A loop leucine, just past the end of a helix, is touched by both chains of an antibody Fv modelled against the DUF1883 domain-containing protein from Propionispira. All structures and binding outcomes here are computed predictions, not assay results.

Target: MNFIKYDLGPVAGGNKVRVTLDIQANVMLMDRMNFSLYNDSLAFKYFGGYYKNSPVTIDVPDTDHWYVIIDLGGAAGPVKTTCSVIS

Starting Fv: VH: QVQLQQSGGGSVKPGGSLKLSCSASGFTISDSHFSWVRQTPEKRLEWVASMLQGGDTLYPDTVKGRFTISRDTVKNIVYLQMSSLRSEDTAMYYCVRYRRSYRYWGQGTTVTVSS VL: DVLLTQTPLSLPVSLGEQASISCRSSQSLFQFGGFHFLEWYLQKPGQSPKLLIYKASYRASGVPDRFSGSGSGTDFTLKISRVEAEDLGIYYCFQSGYFPHTFGGGTKLEIK

Here is the predicted structure of the unmutated complex.
């Protein structure tokens, strides 16, 4: 199971995450606990969803350590992405 | 080699207590999610406790307040403390480690609660 | 609570035949992001359960390709394309998408 991970570190609530994609994908903002659940194929909570269009913007709900995960849902192939925190 | 060796089962009367042990080798337990799953004499499987990698614990209402999952990271052991035991708690108890796409089950420990 | 109903309860087959086991959920297991946290296990006599399928359709490491999982929403199926003697035992489905986590009642696969 392959995914792209952006480790954003501490991000204040109220900021946004901006993601660019060249292919449709799941784009998921998650905290440390939920990333460990995702990584172990267990049910997890996240913000975001499946996106067909770029750019993707996701609100950061709380100040915490955040990750962005980009997952093709089992599909393979090259994908070009960027991820940044904006206010 | 990842191994989960269980112990601590036995027979008790209703209202009694037992502490089950799940001794881990081949990995450090603080890096893993764990669950306890029991199998009744009727062969039904029931989830009864989880400990997340970060230490958070989860229980179904059927055992909440009576069962406690805990761990000793020095001895590398996961425990299930069971108290106020009822006849309905009679089962084979398994410890389960979660790692990526793997699910590692111990050999099982029998608990019998009868008058 | 999410109830998982397995059918059939008992499935007699001849070696080499296809077997198909159904698991139906009392509510949709379609989670955020399109994941179905539904697993299939085999418990052989005298053994602990072993994972066969996770996330509804992904085969666990070391599981023969004659096992496949499919389905979405409330309806899930485990298929065995050619049953072998080592496949005999009780099959369980399991969901971890909703609290409390729940198992199906089991399907016993046995030789005619």
């Amino acid at each position: 199971m392959n995914f792209i991970k952006y480790d954003l570190g501490p991000v204040a609530g109220g900021n946004k995450v901006r993601v660019t994609l060249d292919i449709q994908a799941n784009v998921m903002l998650m905290d440390r606990m939920n990333f460990s659940l995702y990584n172990d194929s267990l049910a997890f909570k996240y913000f975001g969803g499946y996106y067909k269009n770029s750019p993707v913007t996701i609100d950061v709900p709380d100040t915490d350590h955040w990750y962005v995960i980009i997952d093709l849902g089992g599909a393979a192939g090259p994908v070009k992405t960027t991820c940044s925190v904006i206010s | 080699q990842v191994q989960l060796q269980q112990s601590g089962g036995g027979s008790v009367k209703p209202g009694g207590s037992l502490k089950l042990s799940c001794s881990a080798s081949g990995f450090t337990i603080s890096d893993s999610h764990f669950s306890w799953v029991r199998q009744t004499p009727e062969k039904r499987l029931e989830w009864v406790a989880s400990m997340l990698q970060g230490g958070d614990t989860l229980y179904p209402d059927t055992v909440k307040g009576r069962f406690t999952i805990s761990r000793d990271t020095v001895k590398n052991i996961v425990y299930l403390q069971m108290s106020s035991l009822r006849s309905e708690d009679t089962a084979m108890y398994y410890c389960v480690r979660y790692r990526r796409s793997y699910r590692y089950w111990g050999q099982g420990t029998t608990v019998t609660v009868s008058s | 609570d999410v109830l998982l109903t397995q059918t059939p309860l008992s499935l007699p087959v001849s070696l080499g035949e296809q077997a198909s086991i159904s698991c139906r959920s009392s509510q949709s297991l379609f989670q955020f992001g399109g994941f179905h946290f539904l697993e299939w296990y085999l418990q052989k006599p005298g053994q602990s359960p072993k994972l066969l399928i996770y996330k509804a359709s992904y085969r666990a490491s070391g599981v023969p390709d004659r096992f496949s999982g499919s389905g979405s929403g409330t309806d899930f199926t485990l298929k065995i394309s050619r049953v072998e003697a080592e496949d005999l035992g009780i099959y369980y489905c399991f969901q971890s998408g909703y609290f409390p986590h729940t198992f199906g009642g089991g399907t016993k696969l046995e030789i005619k």

Binder residues are marked HC (heavy chain) or LC (light chain) and numbered sequentially along each chain; unmarked residues are the target's. Initially, HC His33, HC Tyr98 and LC Phe37 meet that leucine, Leu42. Each mutant is compared with the parent, the best design so far.

## Mutant 1: HC 33, 99, 100 and 103

Changing HC histidine 33 to asparagine, arginine 99 to histidine, and arginines 100 and 103 to tyrosine gives a mutant that greatly underperforms in silico. In the parent, HC His33 hydrogen-bonds to Asp40, HC Arg100 to Asn39, Asp40 and Ser41, and HC Arg103 to the backbone of Asp40 and Ser41. Disrupting this network may be costly, but the mutant has no reliable pose and no single substitution can be blamed.

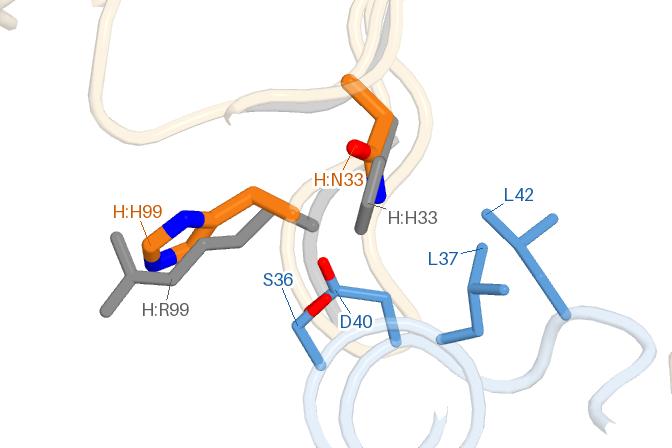
HC histidine 33 to asparagine and arginine 99 to histidine, overlaid on the parent's pose near Asp40 and Leu42, with old side chains gray, new orange and target residues blue. Throughout, dashed lines are the polar contacts of just the one model drawn; the discussion ignores those that don't recur across predictions.

## Mutant 2: LC 33

LC glycine 33 to phenylalanine outperforms the parent in silico and is kept. The backbone hydrogen bond at this CDR-L1 position moves from Tyr46 to Asn26, and the new ring rests against Tyr50. Nearby, LC Gln31 gains bonds to Phe44 and Tyr46, while LC Phe32, Phe35 and Phe37 give up some contacts. Aromatic packing and the rearranged loop may both contribute.

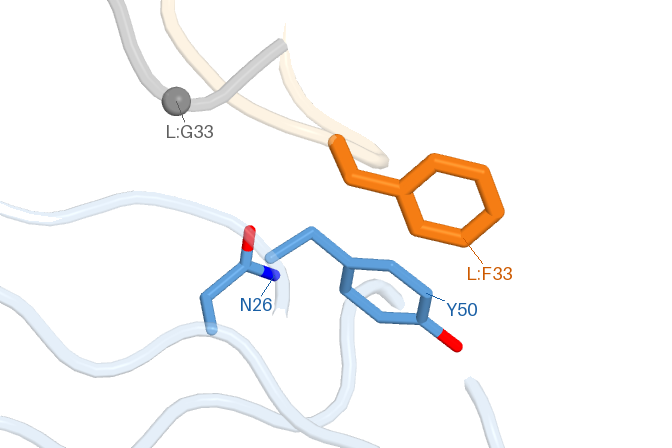
LC glycine 33 to phenylalanine near Asn26 and Tyr50, with the old binder overlaid on the new pose.

## Mutant 3: HC 53 and 100, LC 33 and 96

This mutant combines HC glutamine 53 to leucine, HC arginine 100 to tyrosine, LC phenylalanine 33 to valine and LC serine 96 to tyrosine. It underperforms severely in silico and cannot be placed with confidence. Losing the ring against Tyr50 is one possible cause, though none is isolated.

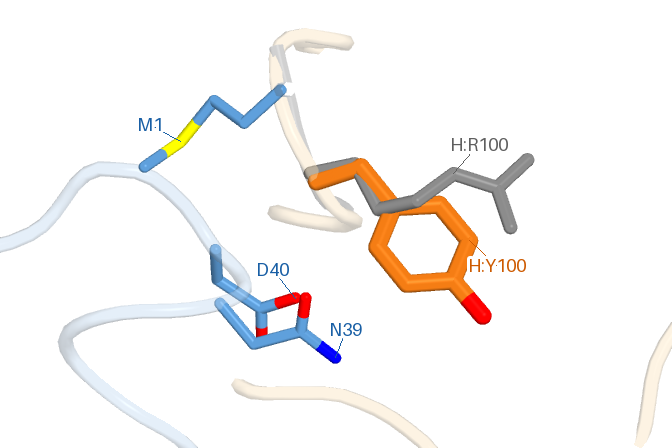
HC arginine 100 to tyrosine near Asn39 and Asp40.

## Mutant 4: LC 37

With LC phenylalanine 37 to asparagine, the design outperforms in silico and becomes the parent. Both side chains touch Ala43, so the contacts do not explain the gain. A small amide may fit more easily beside this loop than a ring.

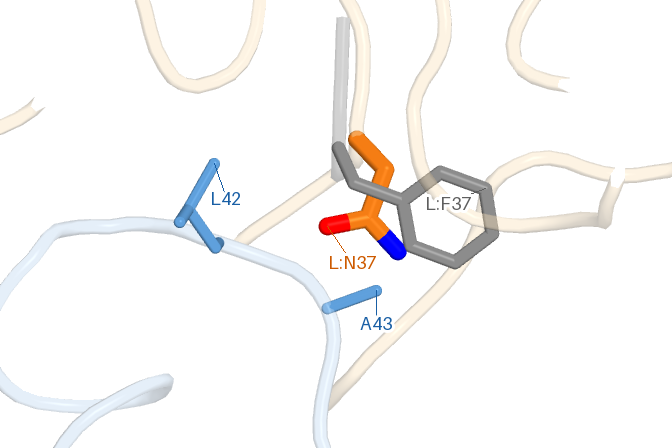
LC phenylalanine 37 to asparagine beside Leu42 and Ala43.

## Mutant 5: HC 100

HC arginine 100 to glutamine ties with the parent in silico and is not kept. Its backbone still bonds to Asp40, though no longer to Ser41. Because the main chain makes the bond, the positive charge appears dispensable.

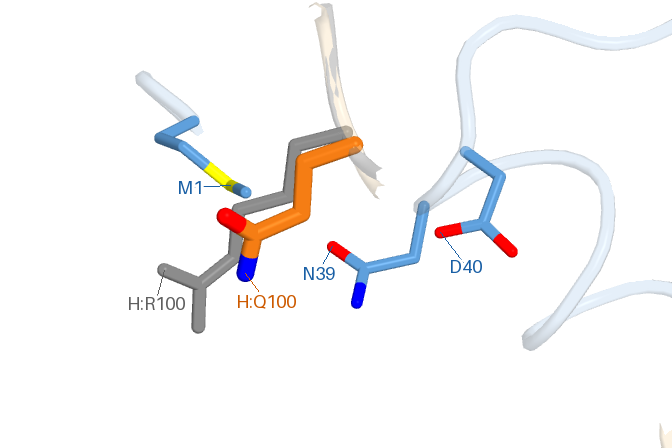
HC arginine 100 to glutamine near Asn39 and Asp40.

## Mutant 6: HC 98

HC tyrosine 98 to phenylalanine makes no clear difference in silico, so tyrosine stays. Either ring lies against Leu42, suggesting that the hydroxyl adds little to this hydrophobic contact.

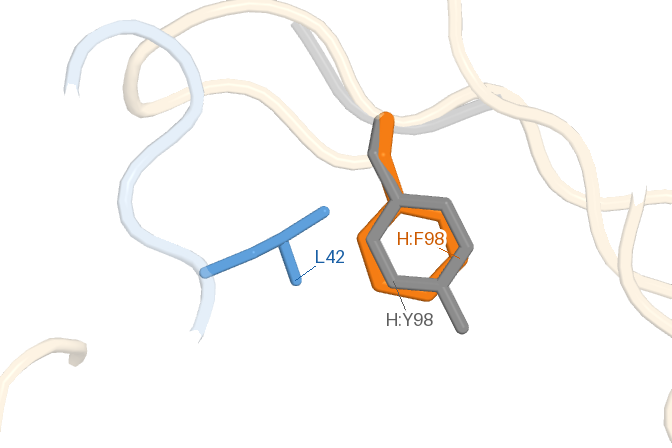
HC tyrosine 98 to phenylalanine beside Leu42.

## Mutant 7: HC 33, LC 31, 33 and 96

Together, HC histidine 33 to tyrosine, LC glutamine 31 to isoleucine, LC phenylalanine 33 to glycine and LC serine 96 to isoleucine underperform by a wide margin in silico. No dependable pose emerges. The mutant removes the histidine bonded to Ser36 and Asp40, the amide bonded to the Phe44 backbone and the ring against Tyr50, any of which could matter.

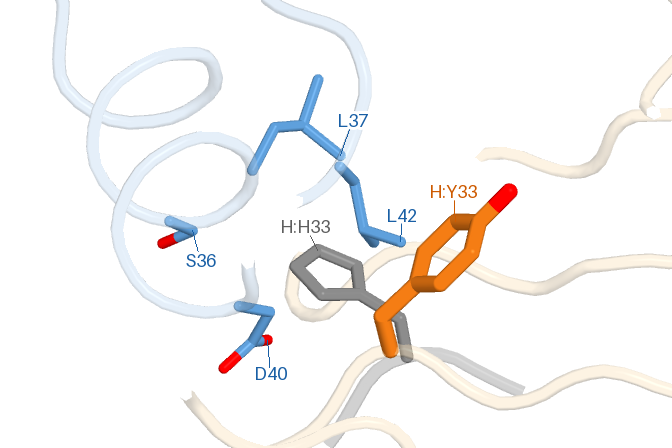
HC histidine 33 to tyrosine among Ser36, Leu37, Asp40 and Leu42.

## Mutant 8: LC 97

LC glycine 97 to tryptophan underperforms in silico and is dropped. Glycine only grazes Ala43, whereas the indole presses against Ala43 and Phe44. However, LC Gln31 shifts its bond from the backbone of Phe44 to that of Leu42, and LC Phe35 loses Ser41 and Phe44. The added bulk seems to displace more useful contacts than it supplies.

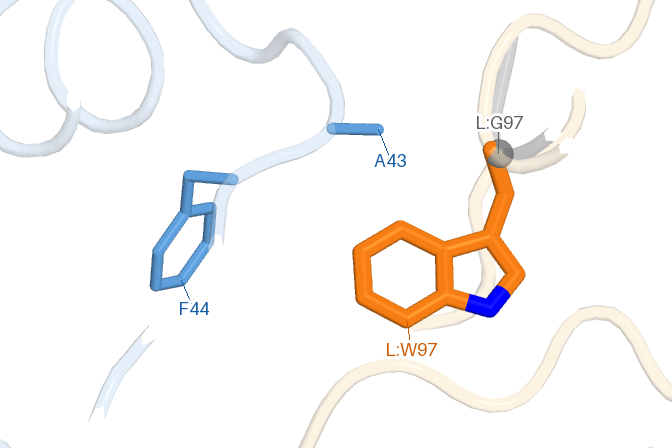
LC glycine 97 to tryptophan beside Ala43 and Phe44.

## Mutant 9: LC 32

Changing LC phenylalanine 32 to asparagine yields a mutant that outperforms in silico and replaces the parent. The ring touches Asn26, Met28, Tyr38, Phe44, Tyr46 and Asp71, while asparagine retains only Tyr46. Meanwhile, LC Phe33 reaches Gly73 and LC Tyr54 meets Ser41. The smaller residue may let its neighbours settle, so a side chain with many contacts need not be the best fit.

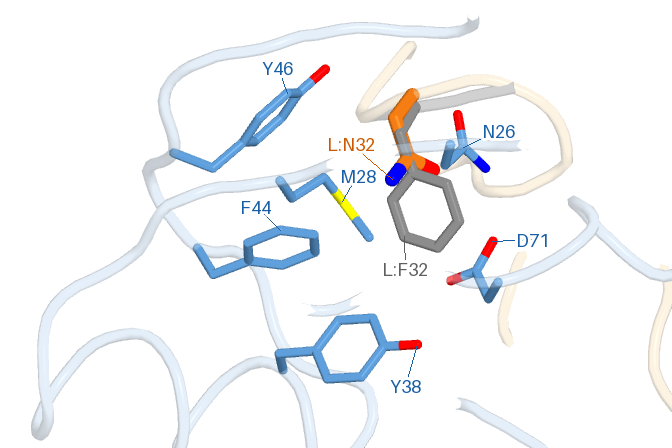
LC phenylalanine 32 to asparagine near Met28, Phe44 and Tyr46.

## Mutant 10: HC 53

HC glutamine 53 to tyrosine comes out level in silico, and glutamine stays. Its hydrogen bond to Ser36 gives way to a glancing contact, which suggests the bond contributes little.

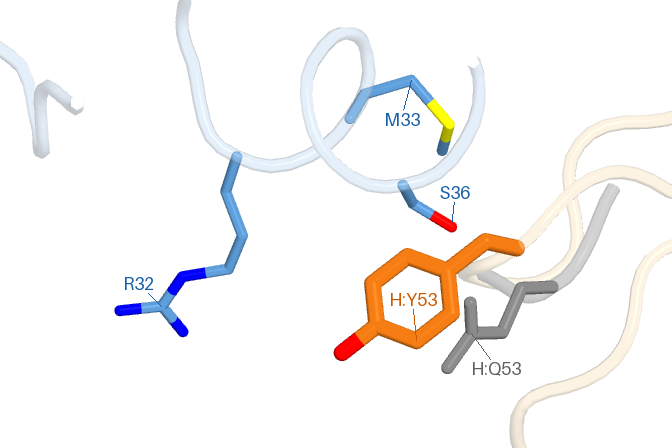
HC glutamine 53 to tyrosine near Arg32, Met33 and Ser36.

## Mutant 11: HC 54 and 99, LC 96 and 98

Here HC glycine 54 to aspartate and HC arginine 99 to tyrosine join LC serine 96 to histidine and LC tyrosine 98 to phenylalanine. The combination outperforms in silico, and all four carry forward.

Where serine hardly reaches the target, LC His96 sits against Leu42 and Ala43 and hydrogen-bonds to the Ala43 backbone. HC Asp54 gains contact with Met33, HC 99 still only skims Asp40, and LC 98 makes no lasting contact. Elsewhere, LC Phe35 gains Leu42, while HC His33 loses its bond to Asp40 and HC Arg100 its bond to Ser41. The new imidazole, able both to pack and to bond, is a plausible contributor, but its effect is not isolated.

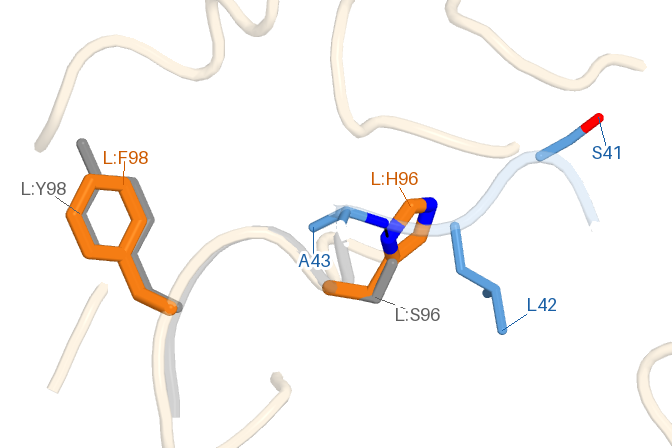
LC serine 96 to histidine and tyrosine 98 to phenylalanine, with Ser41, Leu42 and Ala43.

## Mutant 12: HC 99

HC tyrosine 99 to phenylalanine matches the parent in silico and is set aside. Both rings merely brush Asp40, leaving the hydroxyl no evident role at the interface.

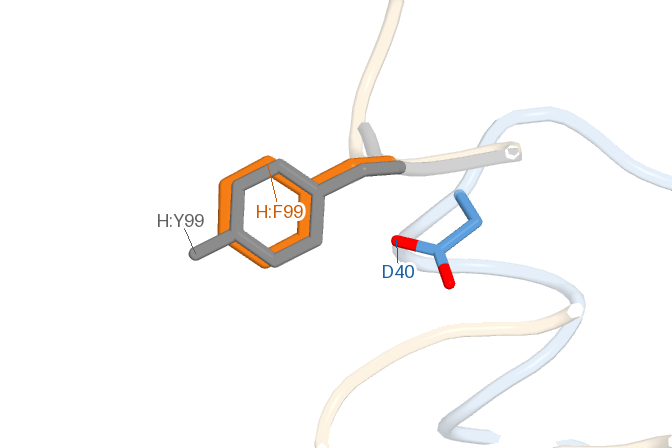
HC tyrosine 99 to phenylalanine near Asp40.

## Mutant 13: LC 31

LC glutamine 31 to tyrosine underperforms heavily in silico. Tyrosine preserves the packing and hydrogen bond with Phe44 and adds contacts with Tyr46, to which LC Asn32 now also bonds. But LC Phe35 leaves Ser41 and Leu42 for Met28 and Tyr38. As in mutant 8, bulk may be dislodging that ring, although the contacts do not fully explain so large a loss.

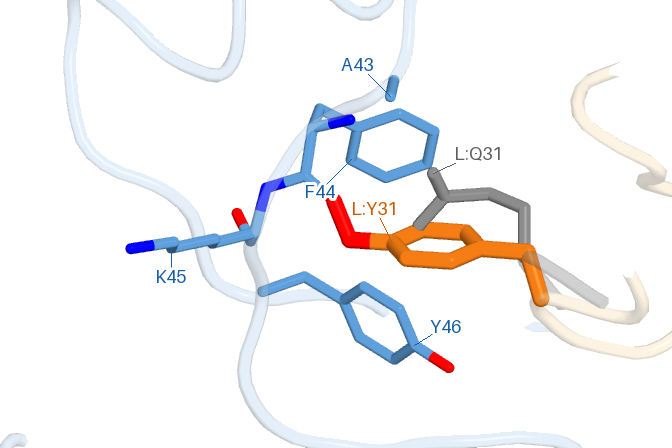
LC glutamine 31 to tyrosine beside Phe44 and Tyr46.

## Mutant 14: HC 99

With HC tyrosine 99 to glycine, performance in silico is essentially unchanged, and the parent stands. Neither residue does more than graze Asp40. HC His33 gains contacts with Ser36 as HC Arg100 loses its backbone bond to Asp40. The ring at HC 99 thus seems unnecessary.

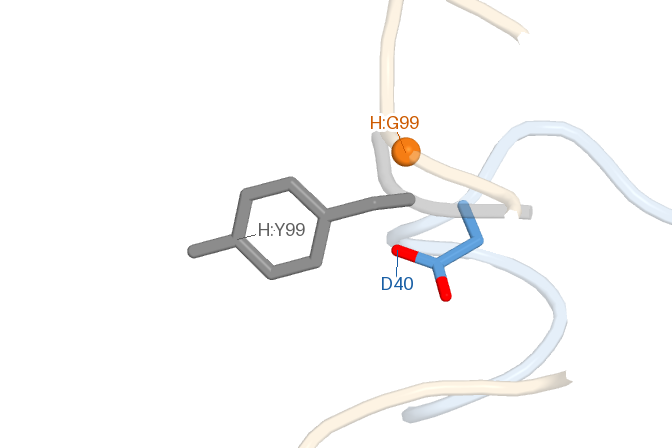
HC tyrosine 99 to glycine near Asp40.

## Mutant 15: LC 31, 33, 37 and 54

LC glutamine 31 to arginine, phenylalanine 33 to glycine, asparagine 37 to arginine and tyrosine 54 to phenylalanine together underperform sharply in silico. The parent's residues meet Phe44, Tyr50, Ala43 and Ser41, respectively. Long, charged arginines may crowd the target loop while glycine gives up the Tyr50 packing, but without a trustworthy pose this is conjecture.

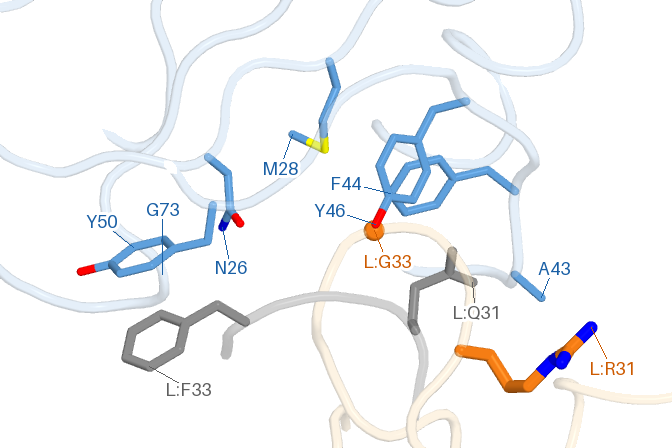
LC phenylalanine 33 to glycine and glutamine 31 to arginine, overlaid on the parent's pose near Phe44, Tyr46 and Tyr50.

## What the target wants

Mutant 11 is the best design, far outperforming the start in silico with a confidently predicted interface. It carries HC Asp54 and Tyr99, and LC Asn32, Phe33, Asn37, His96 and Phe98.

Final Fv: VH: QVQLQQSGGGSVKPGGSLKLSCSASGFTISDSHFSWVRQTPEKRLEWVASMLQDGDTLYPDTVKGRFTISRDTVKNIVYLQMSSLRSEDTAMYYCVRYYRSYRYWGQGTTVTVSS VL: DVLLTQTPLSLPVSLGEQASISCRSSQSLFQNFGFHNLEWYLQKPGQSPKLLIYKASYRASGVPDRFSGSGSGTDFTLKISRVEAEDLGIYYCFQHGFFPHTFGGGTKLEIK

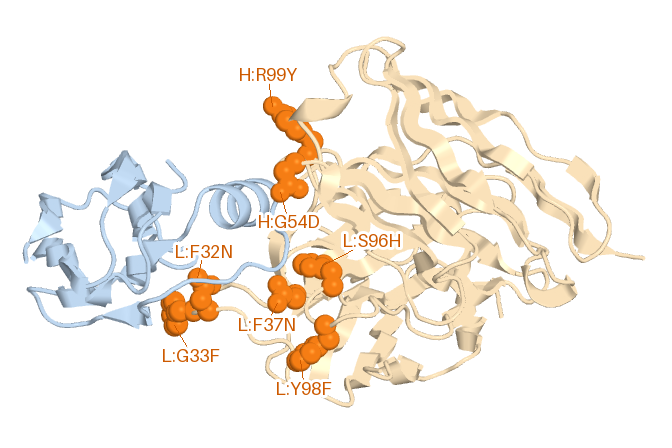
The final complex, with the target pale blue, the binder pale orange and side chains that differ from the start as orange spheres.

In CDR-L1, the predictions favor an aromatic ring at LC 33 against Tyr50, small polar residues at LC 32 and 37, and glutamine at LC 31 bonding to the Phe44 backbone. The favored model also lays LC Phe35 across Ser41, Leu42 and Phe44 and bonds LC His96 to Ala43, though neither is tested alone.

On the heavy chain, they favor keeping HC His33 against the helix, a ring at HC 98 on Leu42, and HC Arg103 at the backbone of Asp40 and Ser41. Support for HC 33 and 103 comes only from contacts and combined substitutions, while HC 53, 99 and 100 tolerate the single changes tried.

The predictions disfavor large rings at LC 31 or 97, where new contacts come with a shift of LC Phe35, and combinations that remove the LC 33 ring or several polar partners of Asp40 and Ser41 at once.